# A minibinder against bacterial cytidine deaminase

Target, bacterial cytidine deaminase: MSIKIDTLIIKSKDVLKNSYSKYSNFKVGASVLGDNGKVYVGTNIENSSYGLTICAERVAIFSAVSDGVKLINKLVLTSEEDNYITPCGACRQVLSEFSNKYTEIILVNKKGEFIIKTVEELLPLAFKI

Starting binder: NLLSERDREALIELFDELVEEGYVDYNYTFMRALQSGEMTYDDLYQFLLIMSYEELREILYYIYERFGDRVSERVIRIAERAAEEVRRRQ

Predicted complex (target, then binder):
Amino acid sequence: MSIKIDTLIIKSKDVLKNSYSKYSNFKVGASVLGDNGKVYVGTNIENSSYGLTICAERVAIFSAVSDGVKLINKLVLTSEEDNYITPCGACRQVLSEFSNKYTEIILVNKKGEFIIKTVEELLPLAFKI
Amino acid sequence: NLLSERDREALIELFDELVEEGYVDYNYTFMRALQSGEMTYDDLYQFLLIMSYEELREILYYIYERFGDRVSERVIRIAERAAEEVRRRQ
Repeated sequence: MSIKIDTLIIKSKDVLKNSYSKYSNFKVGASVLGDNGKVYVGTNIENSSYGLTICAERVAIFSAVSDGVKLINKLVLTSEEDNYITPCGACRQVLSEFSNKYTEIILVNKKGEFIIKTVEELLPLAFKI
Repeated sequence: NLLSERDREALIELFDELVEEGYVDYNYTFMRALQSGEMTYDDLYQFLLIMSYEELREILYYIYERFGDRVSERVIRIAERAAEEVRRRQ
């Protein structure tokens, strides 16, 4: 078991409470481990103008990229749901820009159980040639 | 270019030791690919590119001090190339 996955899960869960989700009442937390060994976090930040909502994983990814990360090592998603949540299509596309085949996407349920996906597993149609 | 059986077995041992000692983080996708026998030398390079420079330095140190006779020159060159690329980014 990776020591860093447990740390990333804890950080993703810790930031959930900071979610600005008054329109959906659906809190999401994210953490990103960059190729610089640093961790970045994010929560969903909703807006009354639907298209201006920013998902948790994009907040974390953009923070990492702004700090010089070129490739994401791991991304963790947590929520308050019993089921695993996955990134939406736009977030999958943003994620693919800063990842390769060994970037790990860790999806965590409310119980703290997790599954691991690759970017290709999340975006198979977007990568077909 | 699949990893040779020699390189594959040595890399499994190397990464198991590095993870146990806490020098690098475990990667399930990489270890599964490595153990399956389907990994190429290019795949090894791609995995090393997501690591931090600190982690790559520990990998190189372990290779030079403990695994230098266990891995091919090609593995050494790939690890050195990845470390240089990541260092340049930092």

All structures and binding outcomes described here are computational predictions, not experimental measurements.

## The Asp25 loop and the helices around target Tyr102

The starting binder serves as the first parent sequence. With Asp25Trp/Asn27Arg it becomes a far poorer predicted binder. In the parent's loop, Asp25 rests against target Lys4, while Asn27 hydrogen-bonds to the backbone of target Tyr102 and touches target Glu104. The variant cannot be placed reliably, so its contacts are unknown. Larger side chains and a more positive charge may suit this lysine-bearing surface badly.

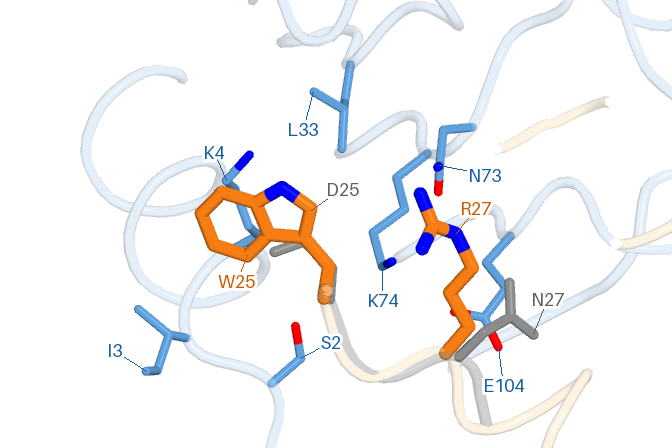
Asp25Trp/Asn27Arg overlaid on the parent's pose, with old side chains gray, new ones orange, and target residues, including Lys4, Lys74 and Glu104, blue. Dashes in these pictures mark polar contacts in a single prediction; the text follows the consensus of the predictions, so the two can differ.

Phe30Glu/Asp43Asn is much less likely to bind, by the model. Both original residues lie against target Tyr102, and Asp43, in binder helix 3, also forms a salt bridge with target Lys101. No dependable binding mode emerges for the variant. Replacing an aromatic neighbor of the tyrosine with a carboxylate could be costly, as could neutralizing the lysine's partner.

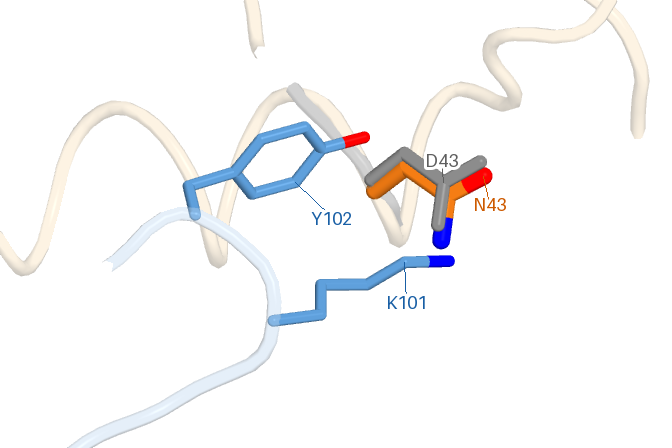
Asp43Asn superimposed on the parent's pose beside target Lys101 and Tyr102.

With Phe30Trp/Gln46His, the modelled interface deteriorates sharply. Both new residues still touch target Tyr102, His46 retains the backbone hydrogen bond to target Asn100, and binder Asp25 even gains a salt bridge with target Lys74. These contacts do not explain the loss, although the new rings may fit less comfortably around the tyrosine.

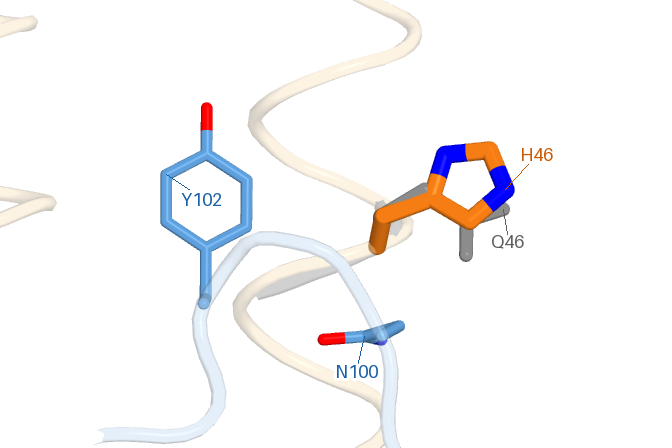
Gln46His with target Asn100 and Tyr102.

Phe30Ile/Gln90Glu gives a much poorer predicted binder. Ile30 still meets target Tyr102, but binder Met39 no longer does, and Glu90 gives up the contact that the terminal glutamine makes with target Asn36. A branched aliphatic side chain may be a poor substitute for a flat ring, though either mutation could be responsible.

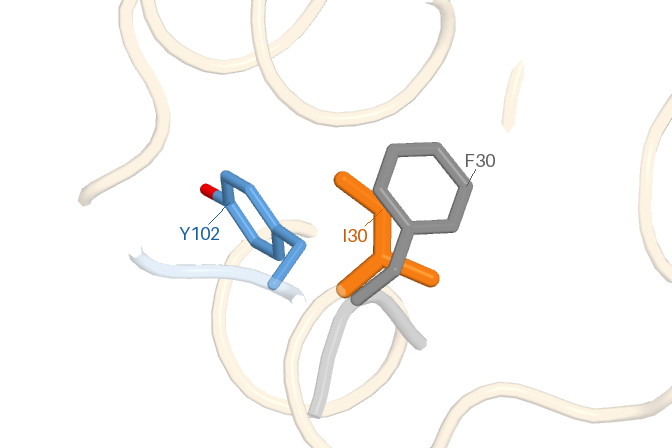
Phe30Ile next to target Tyr102.

For Asp25Gln/Ile50Phe, binding is far less likely, by the model. In the parent sequence, Ile50 of helix 3 nestles among target Leu71, Asn73 and Tyr102, with a backbone hydrogen bond to Asn73, while binder Asp25 touches target Lys4. The variant's position on the target is uncertain. Phenylalanine may overfill the space that isoleucine occupies, and glutamine removes a charge near a lysine.

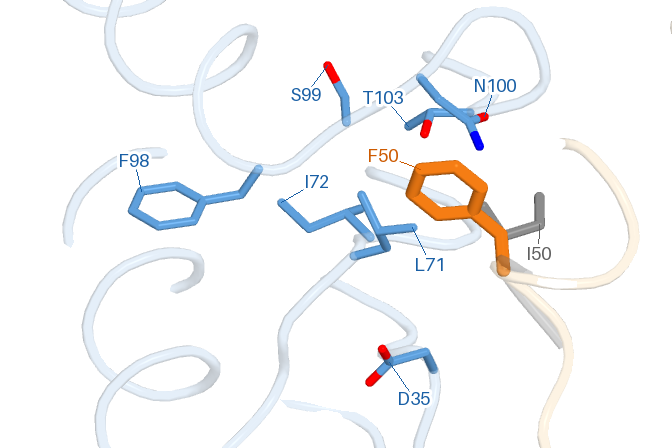
Ile50Phe laid onto the parent's pose, with target residues including Leu71, Ile72, Phe98 and Asn100.

## Helix 2 and the target's amino terminus

The modelled interface deteriorates with Tyr28Arg/Asp42Glu. Like the tyrosine it replaces in helix 2, Arg28 touches target Ile116 and makes a backbone hydrogen bond to target Glu104. It also adds a hydrogen bond to the Ile116 backbone. Binder position 42 has no lasting target contact in either form. The extra bond may not repay the loss of an aromatic ring beside a hydrophobic side chain.

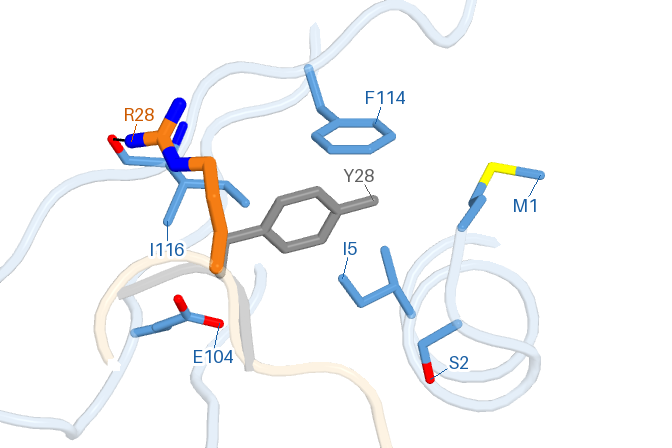
Tyr28Arg near target Ile5, Glu104, Phe114 and Ile116.

The modelled interface improves with Met39Val/Gly68Pro, and this variant becomes the parent sequence. Both mutations lie in binder loops. Val39 loses the methionine's contact with target Tyr102, and position 68 makes no steady contact before or after. Meanwhile, binder Asp25 shifts from target Lys4 to Ser2 and Ile3, hydrogen-bonding to the latter's backbone. The benefit may be indirect, since proline and valine both restrict backbone motion, but neither can be credited alone.

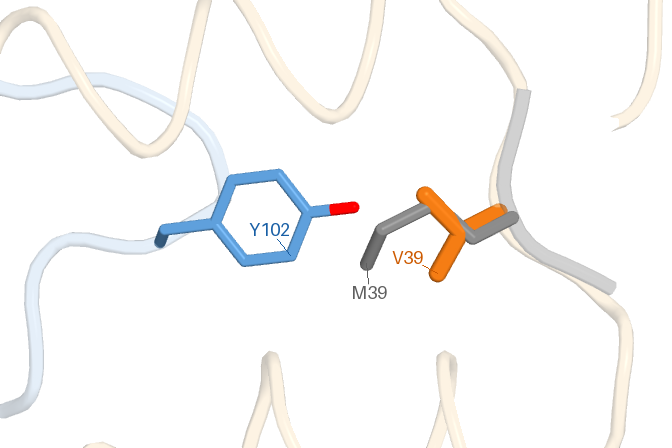
Met39Val shown with target Tyr102.

Thr29Arg/Glu55Asp is a poorer predicted binder than this new parent. Thr29, in helix 2, touches target Tyr102 and Thr118 and hydrogen-bonds to target Glu104 through both backbone and side chain. Arg29 forms a salt bridge with target Glu121 but loses the tyrosine contact and the side-chain bond. Binder position 55 only grazes the target either way. The threonine's compact fit may be worth more than a flexible ion pair.

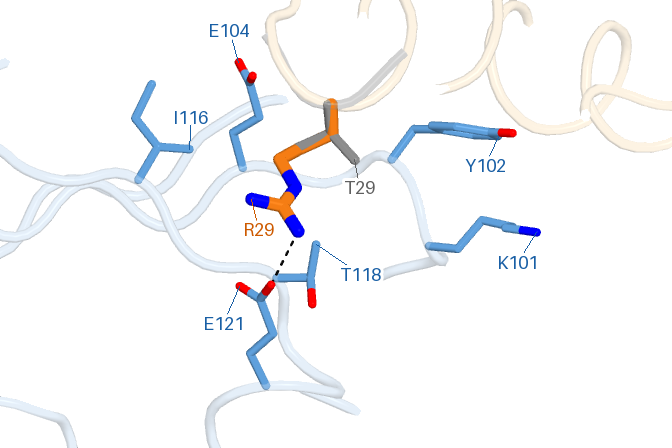
Thr29Arg with target Tyr102, Glu104, Thr118 and Glu121.

Phe30Ser/Glu54Arg makes binding much less likely, by the model. Ser30 remains against target Tyr102 but offers little nonpolar surface. In binder helix 4, Arg54 merely touches target Met1, whose backbone is hydrogen-bonded by the parent's glutamate. Binder Asp25 also loses a hydrogen bond to target Ser2. Together, these changes seem to outweigh a new contact between binder Tyr28 and target Glu104.

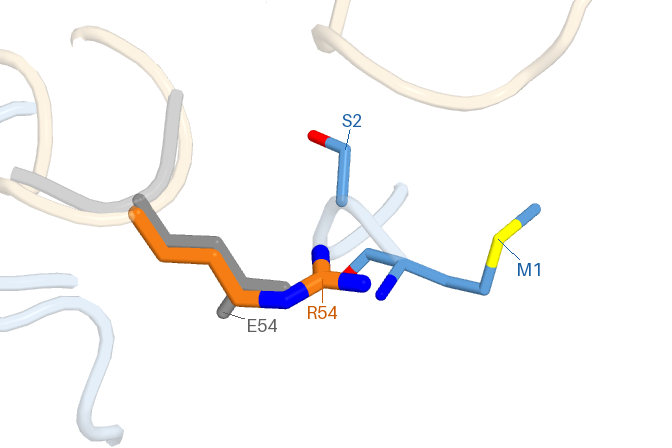
Glu54Arg beside target Met1 and Ser2.

Under Asp25Ser/Thr29Tyr, the modelled interface deteriorates greatly. Ser25 still makes hydrogen bonds with target Ser2 and Ile3, though it no longer packs against them. Tyr29 keeps the backbone bond to target Glu104 but loses the side-chain bond and the contact with target Tyr102. Arginine at this position loses the same interactions, which suggests that a short, hydroxyl-bearing side chain fits best.

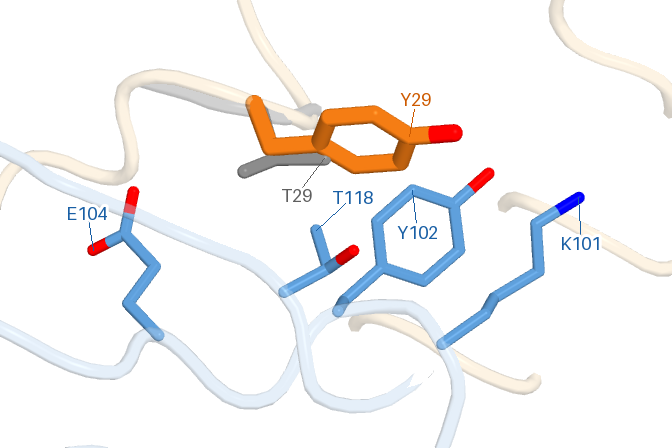
Thr29Tyr among target Lys101, Tyr102, Glu104 and Thr118.

Asp25Glu/Phe47Leu leaves the modelled interface about as good as before, and the parent sequence is retained. Glu25 touches target Ile3 but lacks the aspartate's hydrogen bonds to target Ser2 and Ile3. Leu47, in helix 3, preserves the contact with target Tyr102. Keeping an acid at one position and a hydrophobe at the other may suffice, although opposing effects could also cancel.

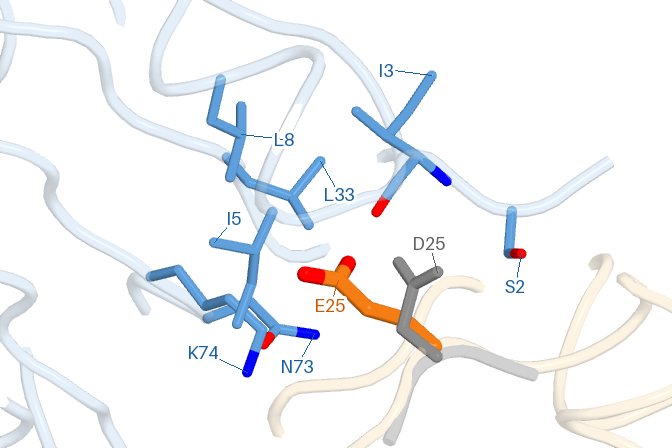
Asp25Glu near target Ser2, Ile3, Ile5 and Lys74.

## Around target Asn73, Lys74 and Glu104

Tyr26Asp/Asn27Phe yields a far poorer predicted binder. The backbone hydrogen bond from binder position 26 to target Lys74 survives, but Phe27 loses the asparagine's bond to the backbone of target Tyr102 and only brushes target Glu104. Binder Asp25 also loses its bond to target Ser2, and binder Arg89 its contact with target Leu71. A phenyl ring cannot supply an amide's hydrogen bond, which may explain part of the decline.

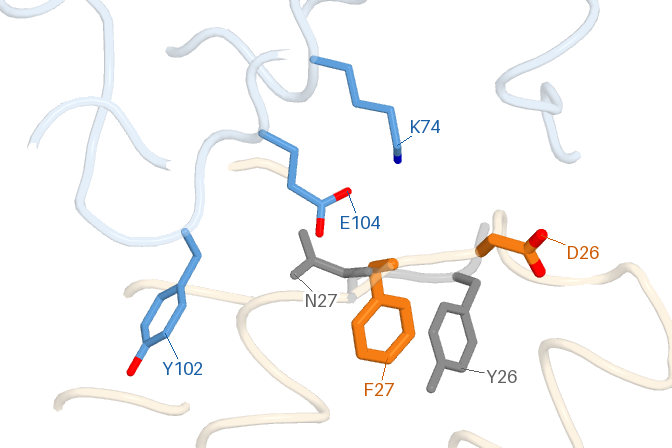
Tyr26Asp/Asn27Phe with target Lys74, Tyr102 and Glu104.

By the model, Thr29Gln/Ile50Thr is far less likely to bind. Gln29 retains only the contact with target Thr118, losing both hydrogen bonds to target Glu104. Thr50 stays against target Leu71 and Asn73 and adds a hydrogen bond to the latter, but neither new residue reaches target Tyr102. The added bond appears to be poor compensation for loosening the hold on both glutamate and tyrosine.

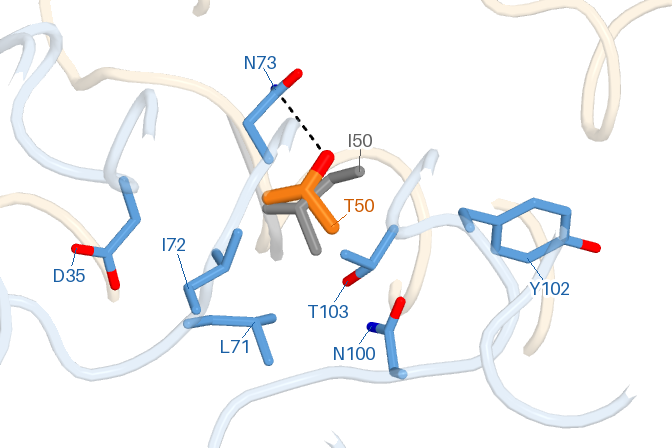
Ile50Thr near target Leu71, Asn73 and Tyr102.

Glu54Leu/Glu55Met brings a large deterioration of the modelled interface. Leu54 loses the hydrogen bond to the backbone of target Met1 and finds no stable replacement. Met55 settles against target Ser2, while binder Asp25 loses its hydrogen bonds to target Ser2 and Ile3. Removing two acids from helix 4 may disturb the polar interactions around the target's amino terminus.

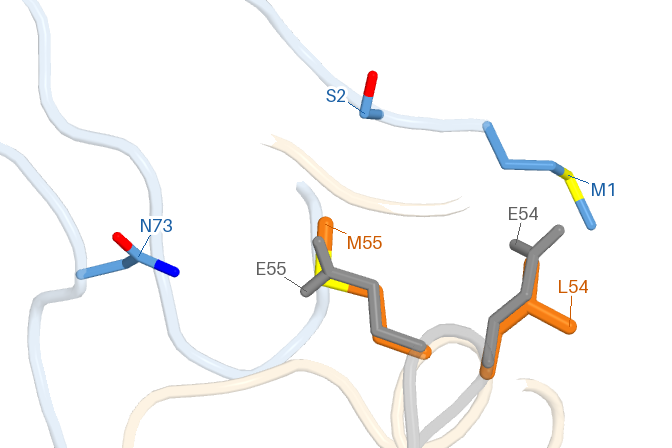
Glu54Leu/Glu55Met with target Met1, Ser2 and Asn73.

Leu14Met/Met51Leu is a better predicted binder and is carried forward as the parent sequence. Position 14, in binder helix 1, makes no steady target contact, and loop position 51 only skims target Asn73 and Asp35 with either side chain. Binder Asp25 gains a salt bridge with target Lys74 as it leaves target Ile3, and binder Gly22 loses a backbone bond to target Ser2. Altered packing within the binder may be responsible, but the contacts do not settle the cause.

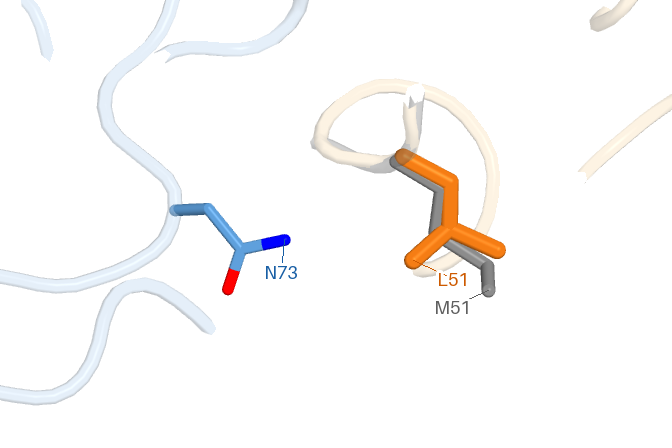
Met51Leu beside target Asn73.

Against this parent, Asn27Tyr/Asp43Glu is less likely to bind, by the model. Glu43 keeps the salt bridge with target Lys101 and the contact with target Tyr102. Tyr27 trades the bond to the Tyr102 backbone for one to target Asn73, and leans on target Lys74. Binder Tyr26 loses its backbone bond to that lysine, and binder Thr29 its side-chain bond to target Glu104, suggesting that the ring displaces its neighbors.

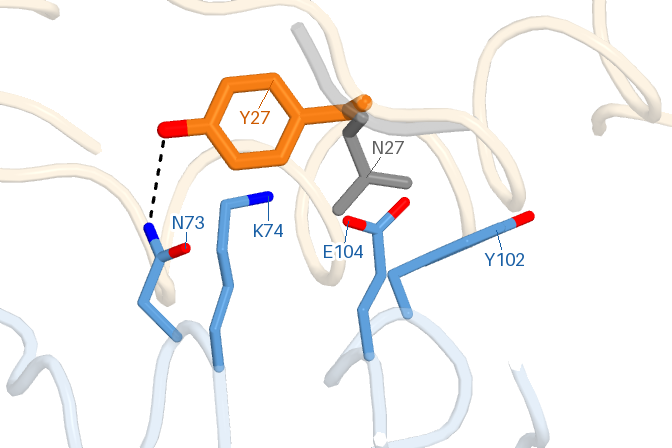
Asn27Tyr among target Asn73, Lys74, Tyr102 and Glu104.

With Asn27Asp/Phe47Met, the design becomes a much poorer predicted binder, and no reliable arrangement of the complex emerges. Aspartate resembles asparagine in shape, but its carboxylate cannot donate a hydrogen bond to the backbone of target Tyr102 and may repel target Glu104. Methionine also removes a ring from beside Tyr102. The apparent tolerance of leucine at binder position 47 points toward Asp27 as the cause, without proving it.

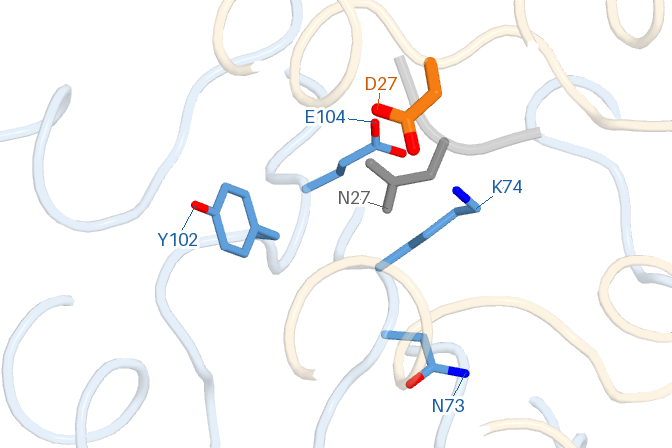
Asn27Asp overlaid on the parent's pose with target Asn73, Lys74, Tyr102 and Glu104.

In Tyr28Glu/Phe67Tyr, the modelled interface deteriorates. The parent's Tyr28 lies against target Met1, Ile5 and Ile116. Of these, Glu28 reaches only Ile116, although it keeps the backbone bond to target Glu104. Binder loop position 67 has no persistent target contact with either ring. As with arginine at position 28, a charged side chain seems a poor match for this hydrophobic patch.

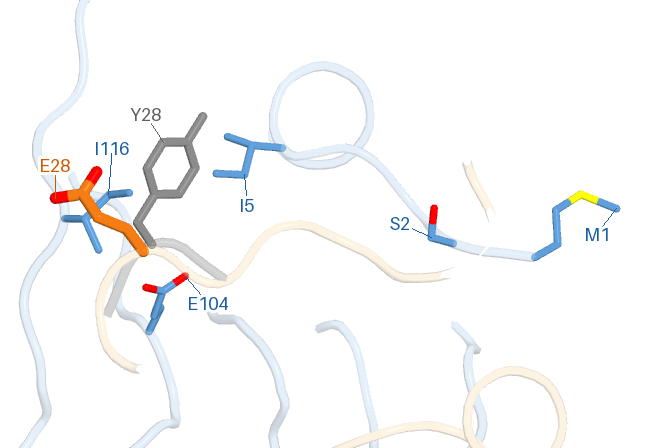
Tyr28Glu near target Met1, Ile5, Glu104 and Ile116.

## The interface as a whole

The best design carries Leu14Met/Met39Val/Met51Leu/Gly68Pro and is a far better predicted binder than the starting sequence, with a confidently modelled interface.

Its sequence: NLLSERDREALIEMFDELVEEGYVDYNYTFMRALQSGEVTYDDLYQFLLILSYEELREILYYIYERFPDRVSERVIRIAERAAEEVRRRQ

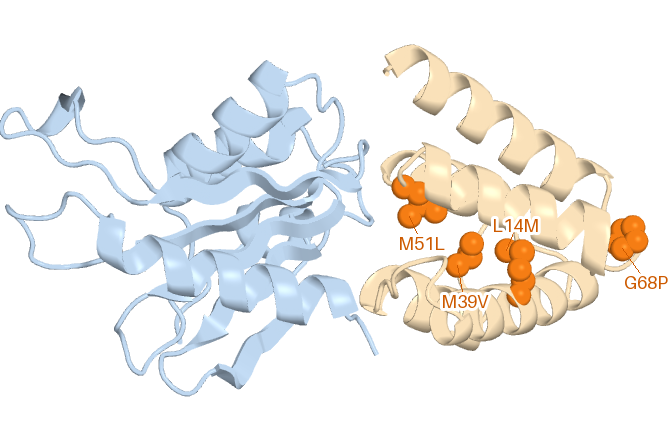
The final complex, with the target pale blue, the binder pale orange, and side chains that differ from the start as orange spheres.

The predictions favor a binder that surrounds target Tyr102 with closely fitting hydrophobic side chains: phenylalanine at position 30, isoleucine at 50, and phenylalanine or perhaps leucine at 47. At the rim, binder Gln46 makes a backbone hydrogen bond to target Asn100, an acid at binder position 43 pairs with target Lys101, and binder Arg89 pairs with target Asp35.

Binder residues 25 to 29 carry much of the remaining interface. Here the model favors an acid at 25 near target Lys4 and Lys74, an intact backbone bond from 26 to Lys74, and asparagine at 27 as a donor to the target backbone. It also prefers an aromatic ring at 28 against target Met1, Ile5 and Ile116, and threonine at 29, bonded to target Glu104. Glutamate at binder position 54, near the target's amino terminus, also seems worth keeping.

Because the mutations come in pairs, each preference is an inference. Taken together, the predictions argue against replacing binder Phe30, placing bulk or charge at 27, lengthening 29, charging 28, or making 50 larger or polar, even where a new hydrogen bond or salt bridge results. They favor preserving the central contact residues and making modest changes to the scaffold that holds them.